# Fitting a nanobody to a recombinase domain

How can a binder cover leucine and phenylalanine side chains while also accommodating the arginines and threonines around them? That is the problem posed by this site of helices and loops on a resolvase/invertase-type recombinase catalytic domain-containing protein from Nocardia cyriacigeorgica. Nothing here is measured: both structures and outcomes come from computational prediction.

Target sequence: MIPSHFENSILHTHPNPPSAARLPRPHAIGYLRADRTTNPGFTHARLRLLAIAHGYHLTHILTVPGQDPTTDLLRLLRTLTPDTEAILTPDPTHLTDRQTHVLRTFCALHTGGDLHPRVHIAR

Starting nanobody: QVQLVQSGGGLVQAGGSLRLSCAASVRYAIVVEFGWYRQAPGKQRELVADILTDGSANYADSGKGRFTISRDNAKNTVYLQMNRLKPEDTAVYYCHAIYNDGGVQHAWGQGTQVTVSS

Predicted starting complex, target first:
Amino acid sequence: MIPSHFENSILHTHPNPPSAARLPRPHAIGYLRADRTTNPGFTHARLRLLAIAHGYHLTHILTVPGQDPTTDLLRLLRTLTPDTEAILTPDPTHLTDRQTHVLRTFCALHTGGDLHPRVHIAR
Amino acid sequence: QVQLVQSGGGLVQAGGSLRLSCAASVRYAIVVEFGWYRQAPGKQRELVADILTDGSANYADSGKGRFTISRDNAKNTVYLQMNRLKPEDTAVYYCHAIYNDGGVQHAWGQGTQVTVSS
């Protein structure tokens, strides 16, 4: 029930059959910096409520140290899947402007109550 | 779909150097992140290094100071320069890319064997 270290269901995906009567909820990832988070339990709860309020299935919350923006960004990028439609943060201070610019090419950002739509790149 | 074609690798004595290359066959897509992973027999695949479009890079501890990742954006190609190789660097090395094609997409190269003899 808790063999979590072998979490490769994304790599060996077995898509659940969608219900013909409803569409699957879009996926979101929660993202927060440990150095910007004074109460992690409360912040996780707020992110889950934010996901519910916007109709997302929150797949997980990634917590990064916050000391190396390049390493943190690369770590987040590696977690994105084609199903990821949004990244949710508690407020704008959890992402730098550069991180925001890169991430918005892949998905929308919700920084607290603010929505930053995905920016499409030219083909 | 983006396809990744790897070259380089082979057999080298300890202390030697190798340069791996991986070219993305893309039409107009920009690869946002290239990465190098490796998998030794009986071990899980692990990140070695990865790199963003602007050249900013991240390195795993195992190769830090010995390995250098770089990219040529005009050729959509990523390189891994491996210096002062050790027998424990022996593994199959895989190129990885993150790019946008109607959303985030991941691609993997075919793998190349690197063998470092003592």

Numbering is sequential along each chain. Mutations are always in the binder, mostly within its CDR loops, and target residues are identified as such. The parent is the best design so far.

## Trial 1: Tyr28Phe + Asp50Glu

Problem: Would this variant be predicted to bind better or worse than the parent?

Solution: Worse. In CDR1, Tyr28 rests against target Arg123, whereas Phe28 has no lasting contact. In CDR2, the longer Glu50 keeps aspartate's contact with target Leu74 and salt bridge to Arg78, but binder Leu52 loses target Leu73. Either mutation could be responsible.

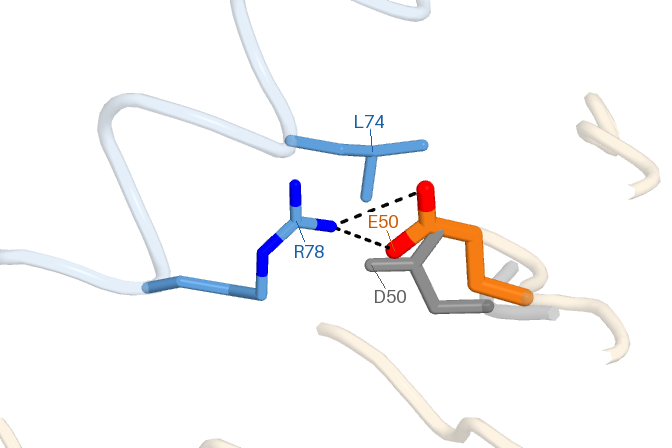
Asp50Glu beside target Leu74 and Arg78, with the old side chain gray, the new orange and the target blue. These views use one predicted model apiece and draw its polar contacts as dashes; a bond that most other predictions lack is treated as absent in the text.

## Trial 2: Ser56Asp + Tyr99His

Problem: Will the modelled target be bound less tightly after these mutations?

Solution: Yes, much less tightly, with no reliable pose. In the parent, CDR2's Ser56 lies against target Thr70, and CDR3's Tyr99 only grazes target Phe106. A charge at the closer contact may be the problem, but the pair cannot be separated.

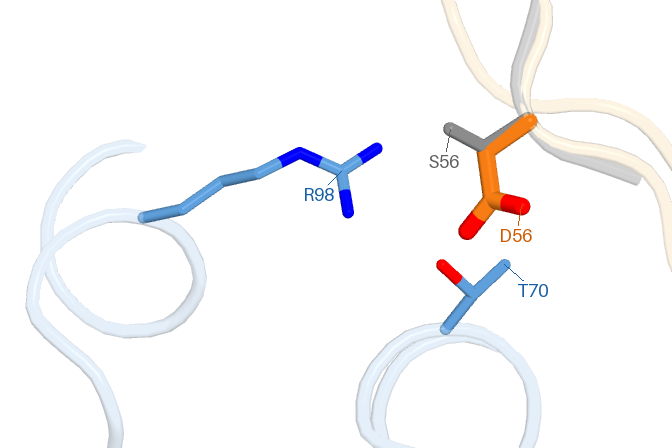
Ser56Asp overlaid on the parent's pose, near target Thr70 and Arg98.

## Trial 3: Leu52Val

Problem: Does this mutation sacrifice predicted binding strength?

Solution: Yes, heavily, and the pose becomes uncertain. Leu52 in CDR2 nestles against target Leu73 and Leu74. Valine is also hydrophobic, but it is shorter and branches nearer the backbone, so it probably cannot fill the same space.

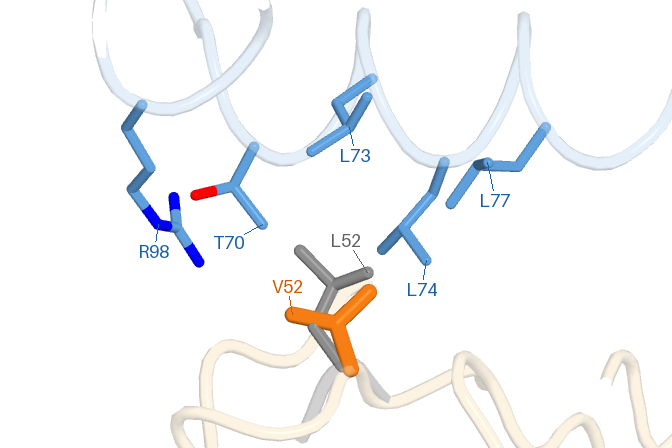
Leu52Val overlaid on the parent's pose, among target Thr70, Leu73, Leu74, Leu77 and Arg98.

## Trial 4: Ser56Gly

Problem: Is this variant expected to bind better or worse than the parent?

Solution: Better, and it becomes the parent. Serine's contact with target Thr70 gives way to glancing approaches to Thr70, Leu74 and Arg98. No firm contact is gained, so the benefit may come from less crowding or glycine's backbone freedom.

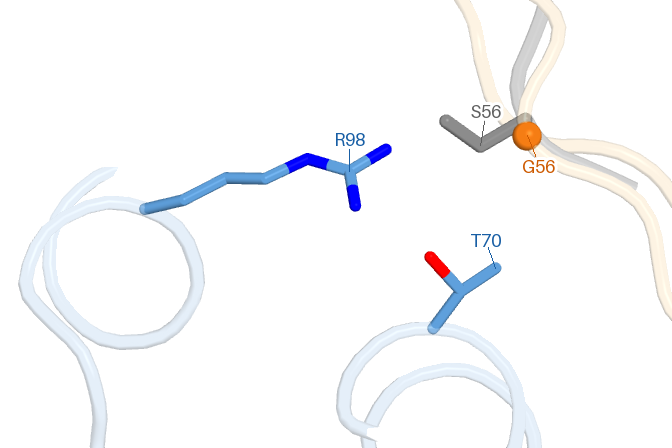
Ser56Gly near target Thr70 and Arg98.

## Trial 5: Asp54Ser + Val104Gln

Problem: Is the target predicted to be held less tightly after these mutations?

Solution: Yes, far less, and no dependable pose emerges. CDR2's Asp54 forms a salt bridge with target Arg98, which serine cannot make. CDR3's Val104 sits against target Leu80, Thr81, Pro82 and Phe106, a largely nonpolar patch that may reject glutamine's long, polar side chain.

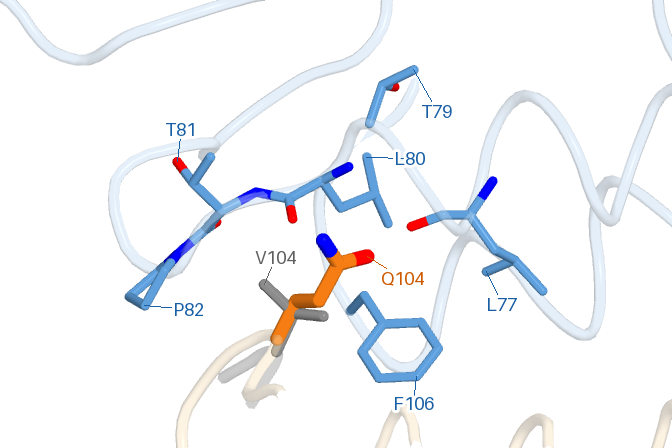
Val104Gln overlaid on the parent's pose, with target Leu77, Leu80, Thr81, Pro82 and Phe106.

## Trial 6: Asp50Asn + Gly103Tyr

Problem: Does this pair give up computed binding strength?

Solution: Yes, a great deal. Neutral Asn50 still touches target Leu74 but loses the salt bridge to Arg78, a plausible cost. In CDR3, Tyr103 skims target Pro82 and Arg118, where glycine skimmed Phe106 and Arg118. Target Arg118 also trades its hydrogen bond with binder Asn100 for one with Gly102's backbone.

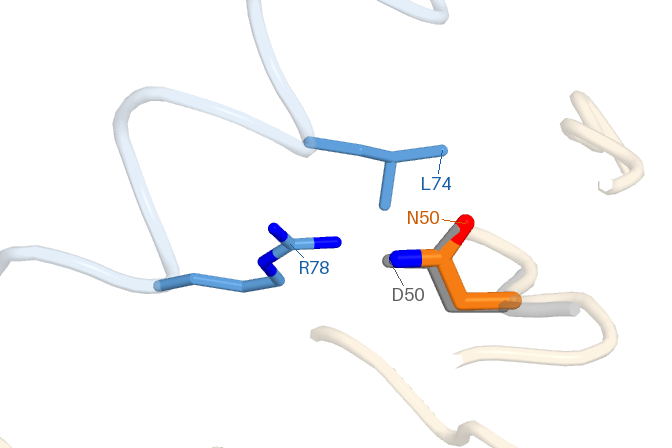
Asp50Asn beside target Leu74 and Arg78.

## Trial 7: Glu33Gln + Asp54Gly

Problem: Would the modelled variant bind better or worse than the parent?

Solution: Better, so both mutations carry forward. CDR1's Glu33 simply lies against target Leu74; Gln33 also reaches Leu77 and hydrogen-bonds to Leu74's backbone. An amide can donate to a backbone carbonyl, as a carboxylate cannot, which may explain the gain. Gly54 gives up the salt bridge to target Arg98, showing it is dispensable here, and binder His106 loses contact with target Arg78.

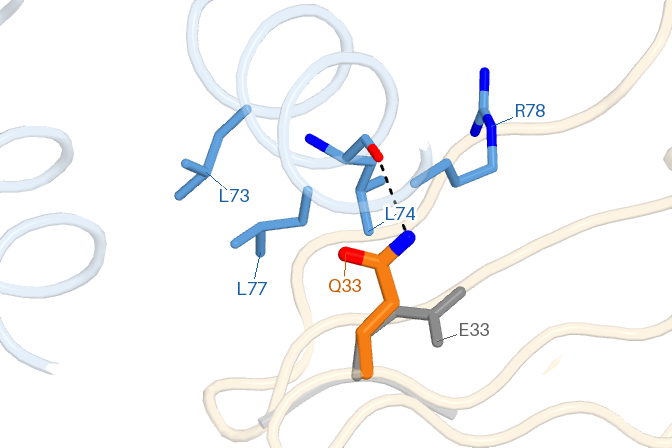
Glu33Gln among target Leu73, Leu74, Leu77 and Arg78.

## Trial 8: Ala57Thr + Gly103Leu

Problem: Should we expect the target to be bound less tightly after these mutations?

Solution: Yes, less tightly. CDR2's Thr57, like alanine, only brushes the target around Thr70 and Leu74. Leu103 adds packing against target Pro82, Gly102's backbone bonds to target Arg118, and binder His106 regains target Arg78. These added contacts do not explain the decline.

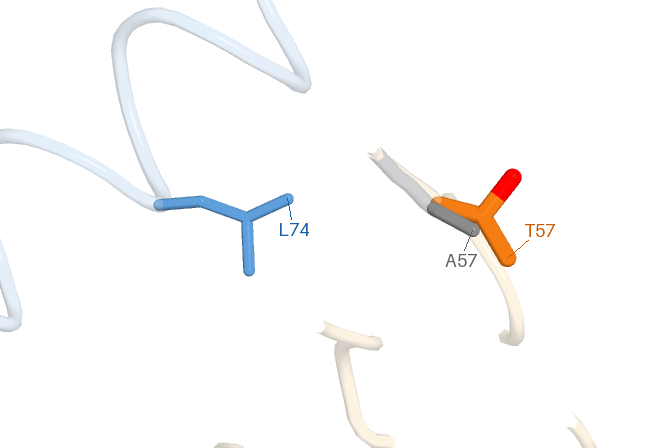
Ala57Thr near target Leu74.

## Trial 9: Leu52Glu + Asn58Pro

Problem: Does this pair cost predicted binding strength?

Solution: Yes, severely. Glu52 keeps target Leu74 and gains a salt bridge to Arg98, but loses Leu73. Further along CDR2, Pro58 abandons asparagine's contact with target Thr71. A charge likely substitutes poorly for leucine's hydrophobic fit, and proline may strain the backbone.

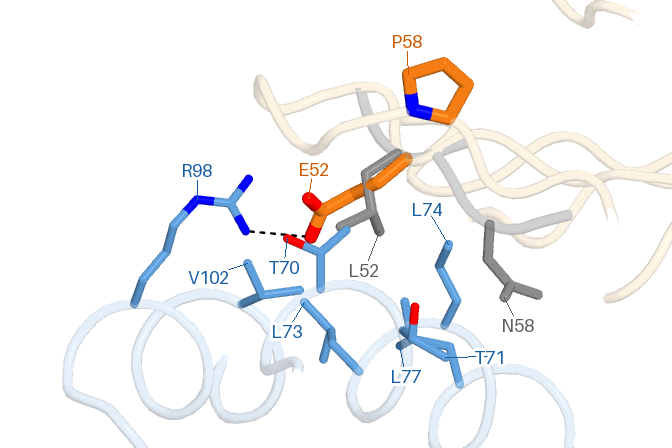
Leu52Glu + Asn58Pro, with target Thr70, Thr71, Leu73, Leu74 and Arg98.

## Trial 10: Val32Phe + Gly56Asn

Problem: Would this variant bind better or worse than the parent in the prediction?

Solution: Far worse. CDR1's Val32 touches target Phe106, and Phe32 extends to Leu77 and Val102 too. Asn56 presses on target Thr70, which glycine only grazes. Either could crowd the interface; a preference for glycine at 56 would fit the serine and aspartate results.

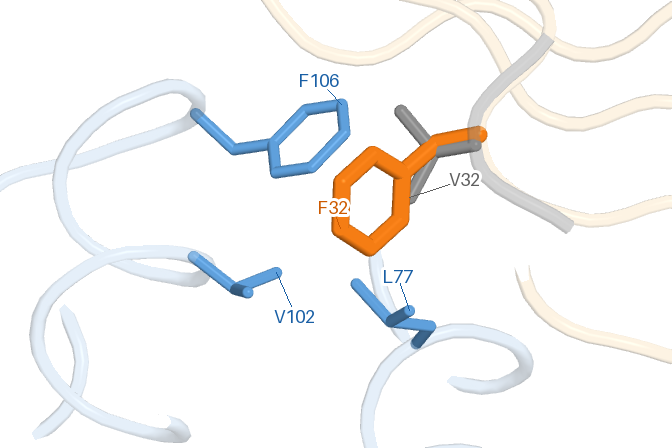
Val32Phe among target Leu77, Val102 and Phe106.

## Trial 11: Tyr99His + Gly103Asp

Problem: Will the computed grip on the target be looser after these mutations?

Solution: Yes, looser. His99, like tyrosine, hardly meets target Phe106. Asp103 settles against target Pro82, with the same Gly102 and His106 gains as in trial 8. Aromatic, aliphatic and acidic replacements at 103 all accompany losses, suggesting that the loop needs glycine's flexibility, though none is tested alone.

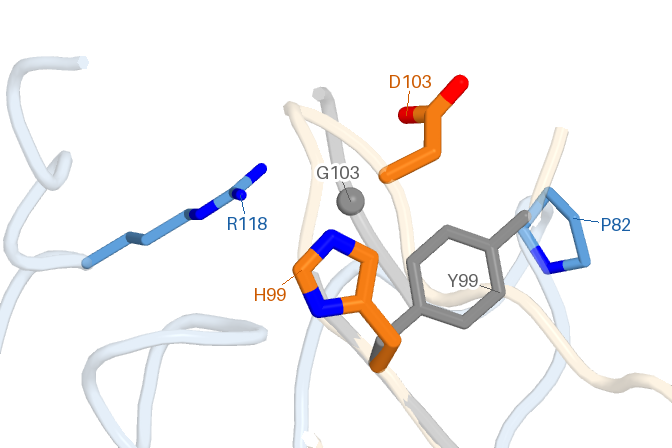
Tyr99His + Gly103Asp, with target Pro82 and Arg118.

## Trial 12: Asn58Ser + Val104Ala

Problem: Does this pair sacrifice modelled binding strength?

Solution: No, strength improves, and this variant becomes the parent. Ser58 adds a hydrogen bond to target Thr71, which the parent's asparagine merely touches. Ala104 keeps target Leu80 and Phe106 while releasing Thr81 and Pro82. Binder Gln105 now meets target Pro82, and His106 regains target Arg78. Smaller side chains may seat the loops better, though the credit cannot be divided.

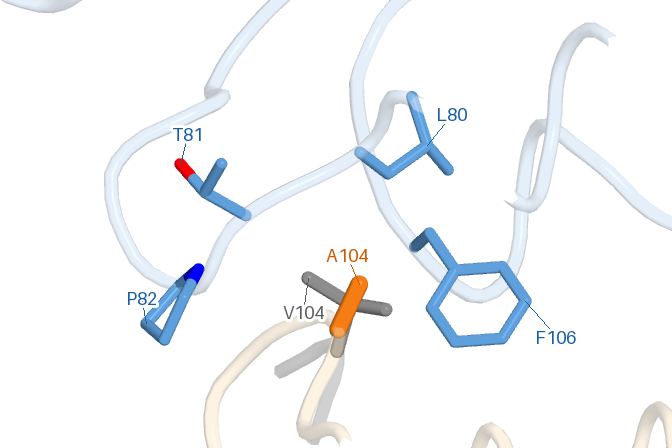
Val104Ala beside target Leu80, Thr81, Pro82 and Phe106.

## Trial 13: Gln33Ile + His106Thr

Problem: Would predicted binding be better or worse than the parent's?

Solution: Much worse, with no trustworthy pose. Gln33 hydrogen-bonds to the backbone of target Leu74, and CDR3's His106 bonds to that of target Leu80 while leaning on Arg78. Isoleucine's side chain cannot hydrogen-bond and threonine's may be too short, so both anchors are probably lost.

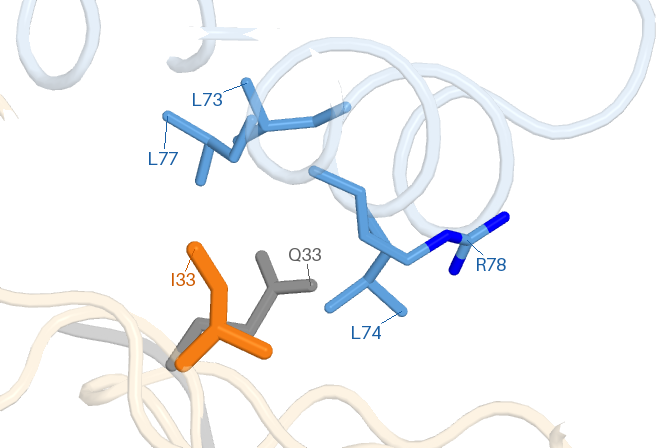
Gln33Ile overlaid on the parent's pose, among target Leu73, Leu74, Leu77 and Arg78.

## Trial 14: Asn100Tyr

Problem: Is the target expected to be bound less tightly after this mutation?

Solution: Yes, far less, and the binder cannot be placed with confidence. CDR3's Asn100 hydrogen-bonds to target Arg118 and the backbone of Thr105, rests on Phe106, and bonds through its own backbone to Arg123. A bulky ring probably cannot reproduce this compact network.

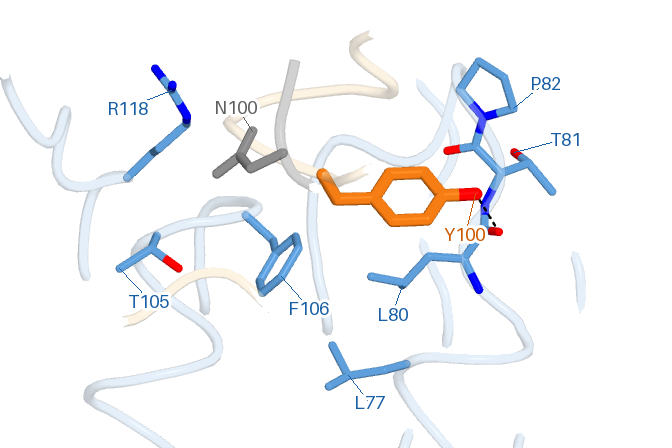
Asn100Tyr, with target Thr105, Phe106 and Arg118 among its neighbors.

## Trial 15: Ile51Met + Ile98Thr

Problem: Is predicted binding strength sacrificed by this pair?

Solution: No, it is roughly preserved, and the parent stays. CDR2's residue 51 scarcely touches target Leu74 in either form. CDR3's Ile98 packs against target Leu77 and Arg78, whereas Thr98 only brushes Leu77 and Phe106. A new hydrogen bond from binder Gly55's backbone to target Arg98 may compensate.

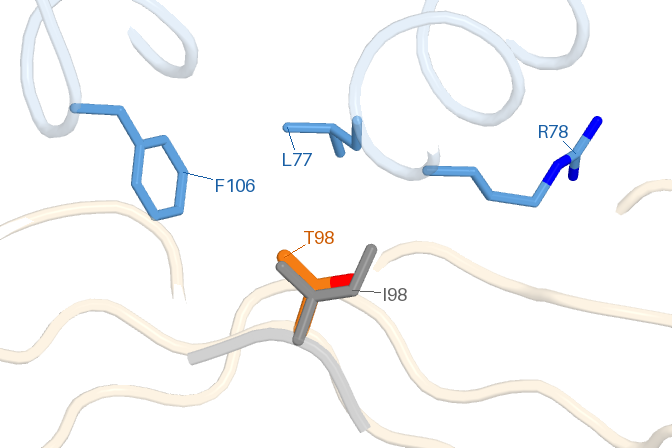
Ile98Thr near target Leu77, Arg78 and Phe106.

## Trial 16: Ser58Arg + Gly102Tyr

Problem: Is this variant modelled to bind better or worse than the parent?

Solution: Far worse. Arg58 leaves target Thr71 for Leu74, bringing positive charge close to Arg75 and Arg78, where repulsion is likely. CDR3's Tyr102 merely skims target Arg118, losing glycine's light touches on Pro82 and Arg123. The pose shifts: binder Asp50 and Ile98 lose target Arg78, and Asn100 loses its bond to target Arg118.

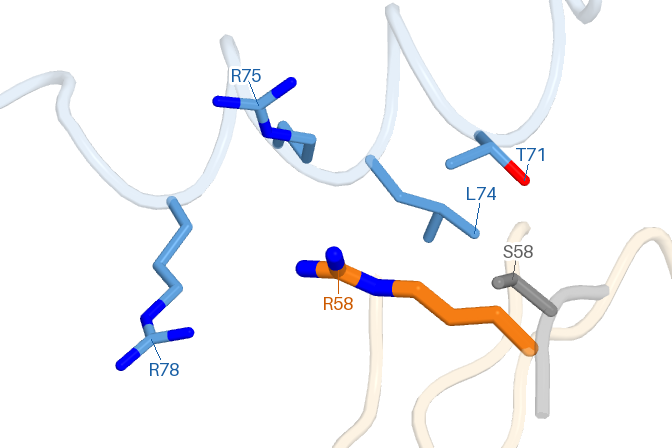
Ser58Arg near target Thr71, Leu74, Arg75 and Arg78.

## Trial 17: Ser58Gly + Ile98Val

Problem: Will predicted binding be less tight after these mutations?

Solution: Yes, less tight. Gly58 forfeits serine's hydrogen bond and packing with target Thr71, only grazing Leu74. Val98 retreats to faint contact with target Leu77 and Phe106. A similar retreat is tolerated in trial 15, so the missing serine is the likelier cause.

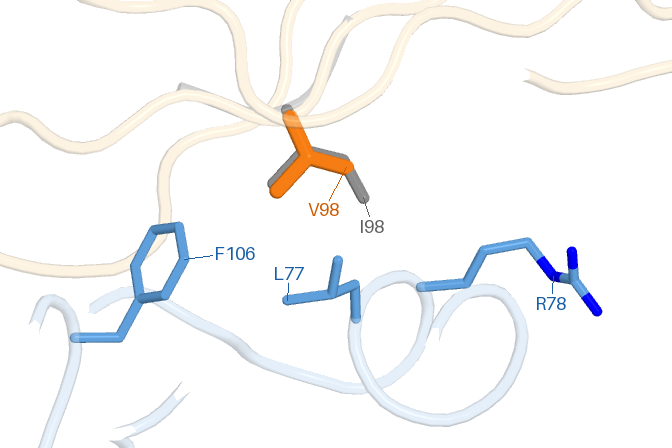
Ile98Val near target Leu77, Arg78 and Phe106.

## What this target wants

The best design comes from trial 12 and carries Glu33Gln + Asp54Gly + Ser56Gly + Asn58Ser + Val104Ala. It is predicted to bind far better than the starting nanobody, with a confidently modelled interface.

Final nanobody: QVQLVQSGGGLVQAGGSLRLSCAASVRYAIVVQFGWYRQAPGKQRELVADILTGGGASYADSGKGRFTISRDNAKNTVYLQMNRLKPEDTAVYYCHAIYNDGGAQHAWGQGTQVTVSS

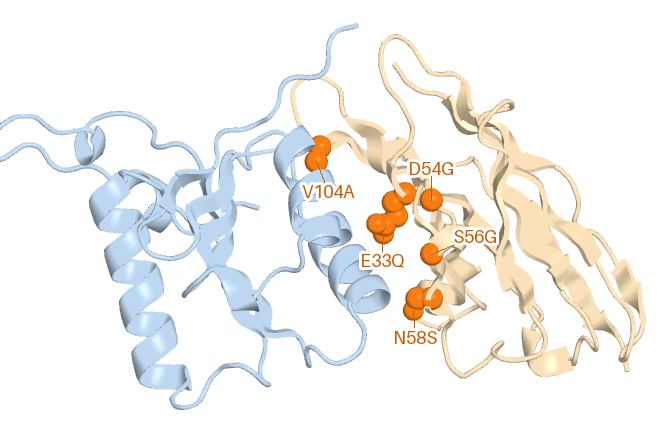
The final complex, with the target pale blue, the binder pale orange and the side chains that differ from the start as orange spheres.

The predictions favor a close hydrophobic fit surrounded by well-placed polar groups. The clearest evidence, from single mutations, supports leucine at 52 against target Leu73 and Leu74, asparagine at 100 beside target Thr105 and Arg118, and glycine at 56.

Paired mutations suggest an amide at 33 and histidine at 106 for the target's backbone, aspartate at 50 for target Arg78, and serine at 58 for target Thr71. Modest nonpolar side chains at 32 and 104 appear to suit target Phe106, while Tyr28 and Asp101 meet target Arg123.

The predictions discourage positive charge near target Arg75 and Arg78, a long polar side chain at 104, and replacing the glycines at 102 and 103. A salt bridge to target Arg98 appears optional, and extra contacts alone do not ensure better predicted binding.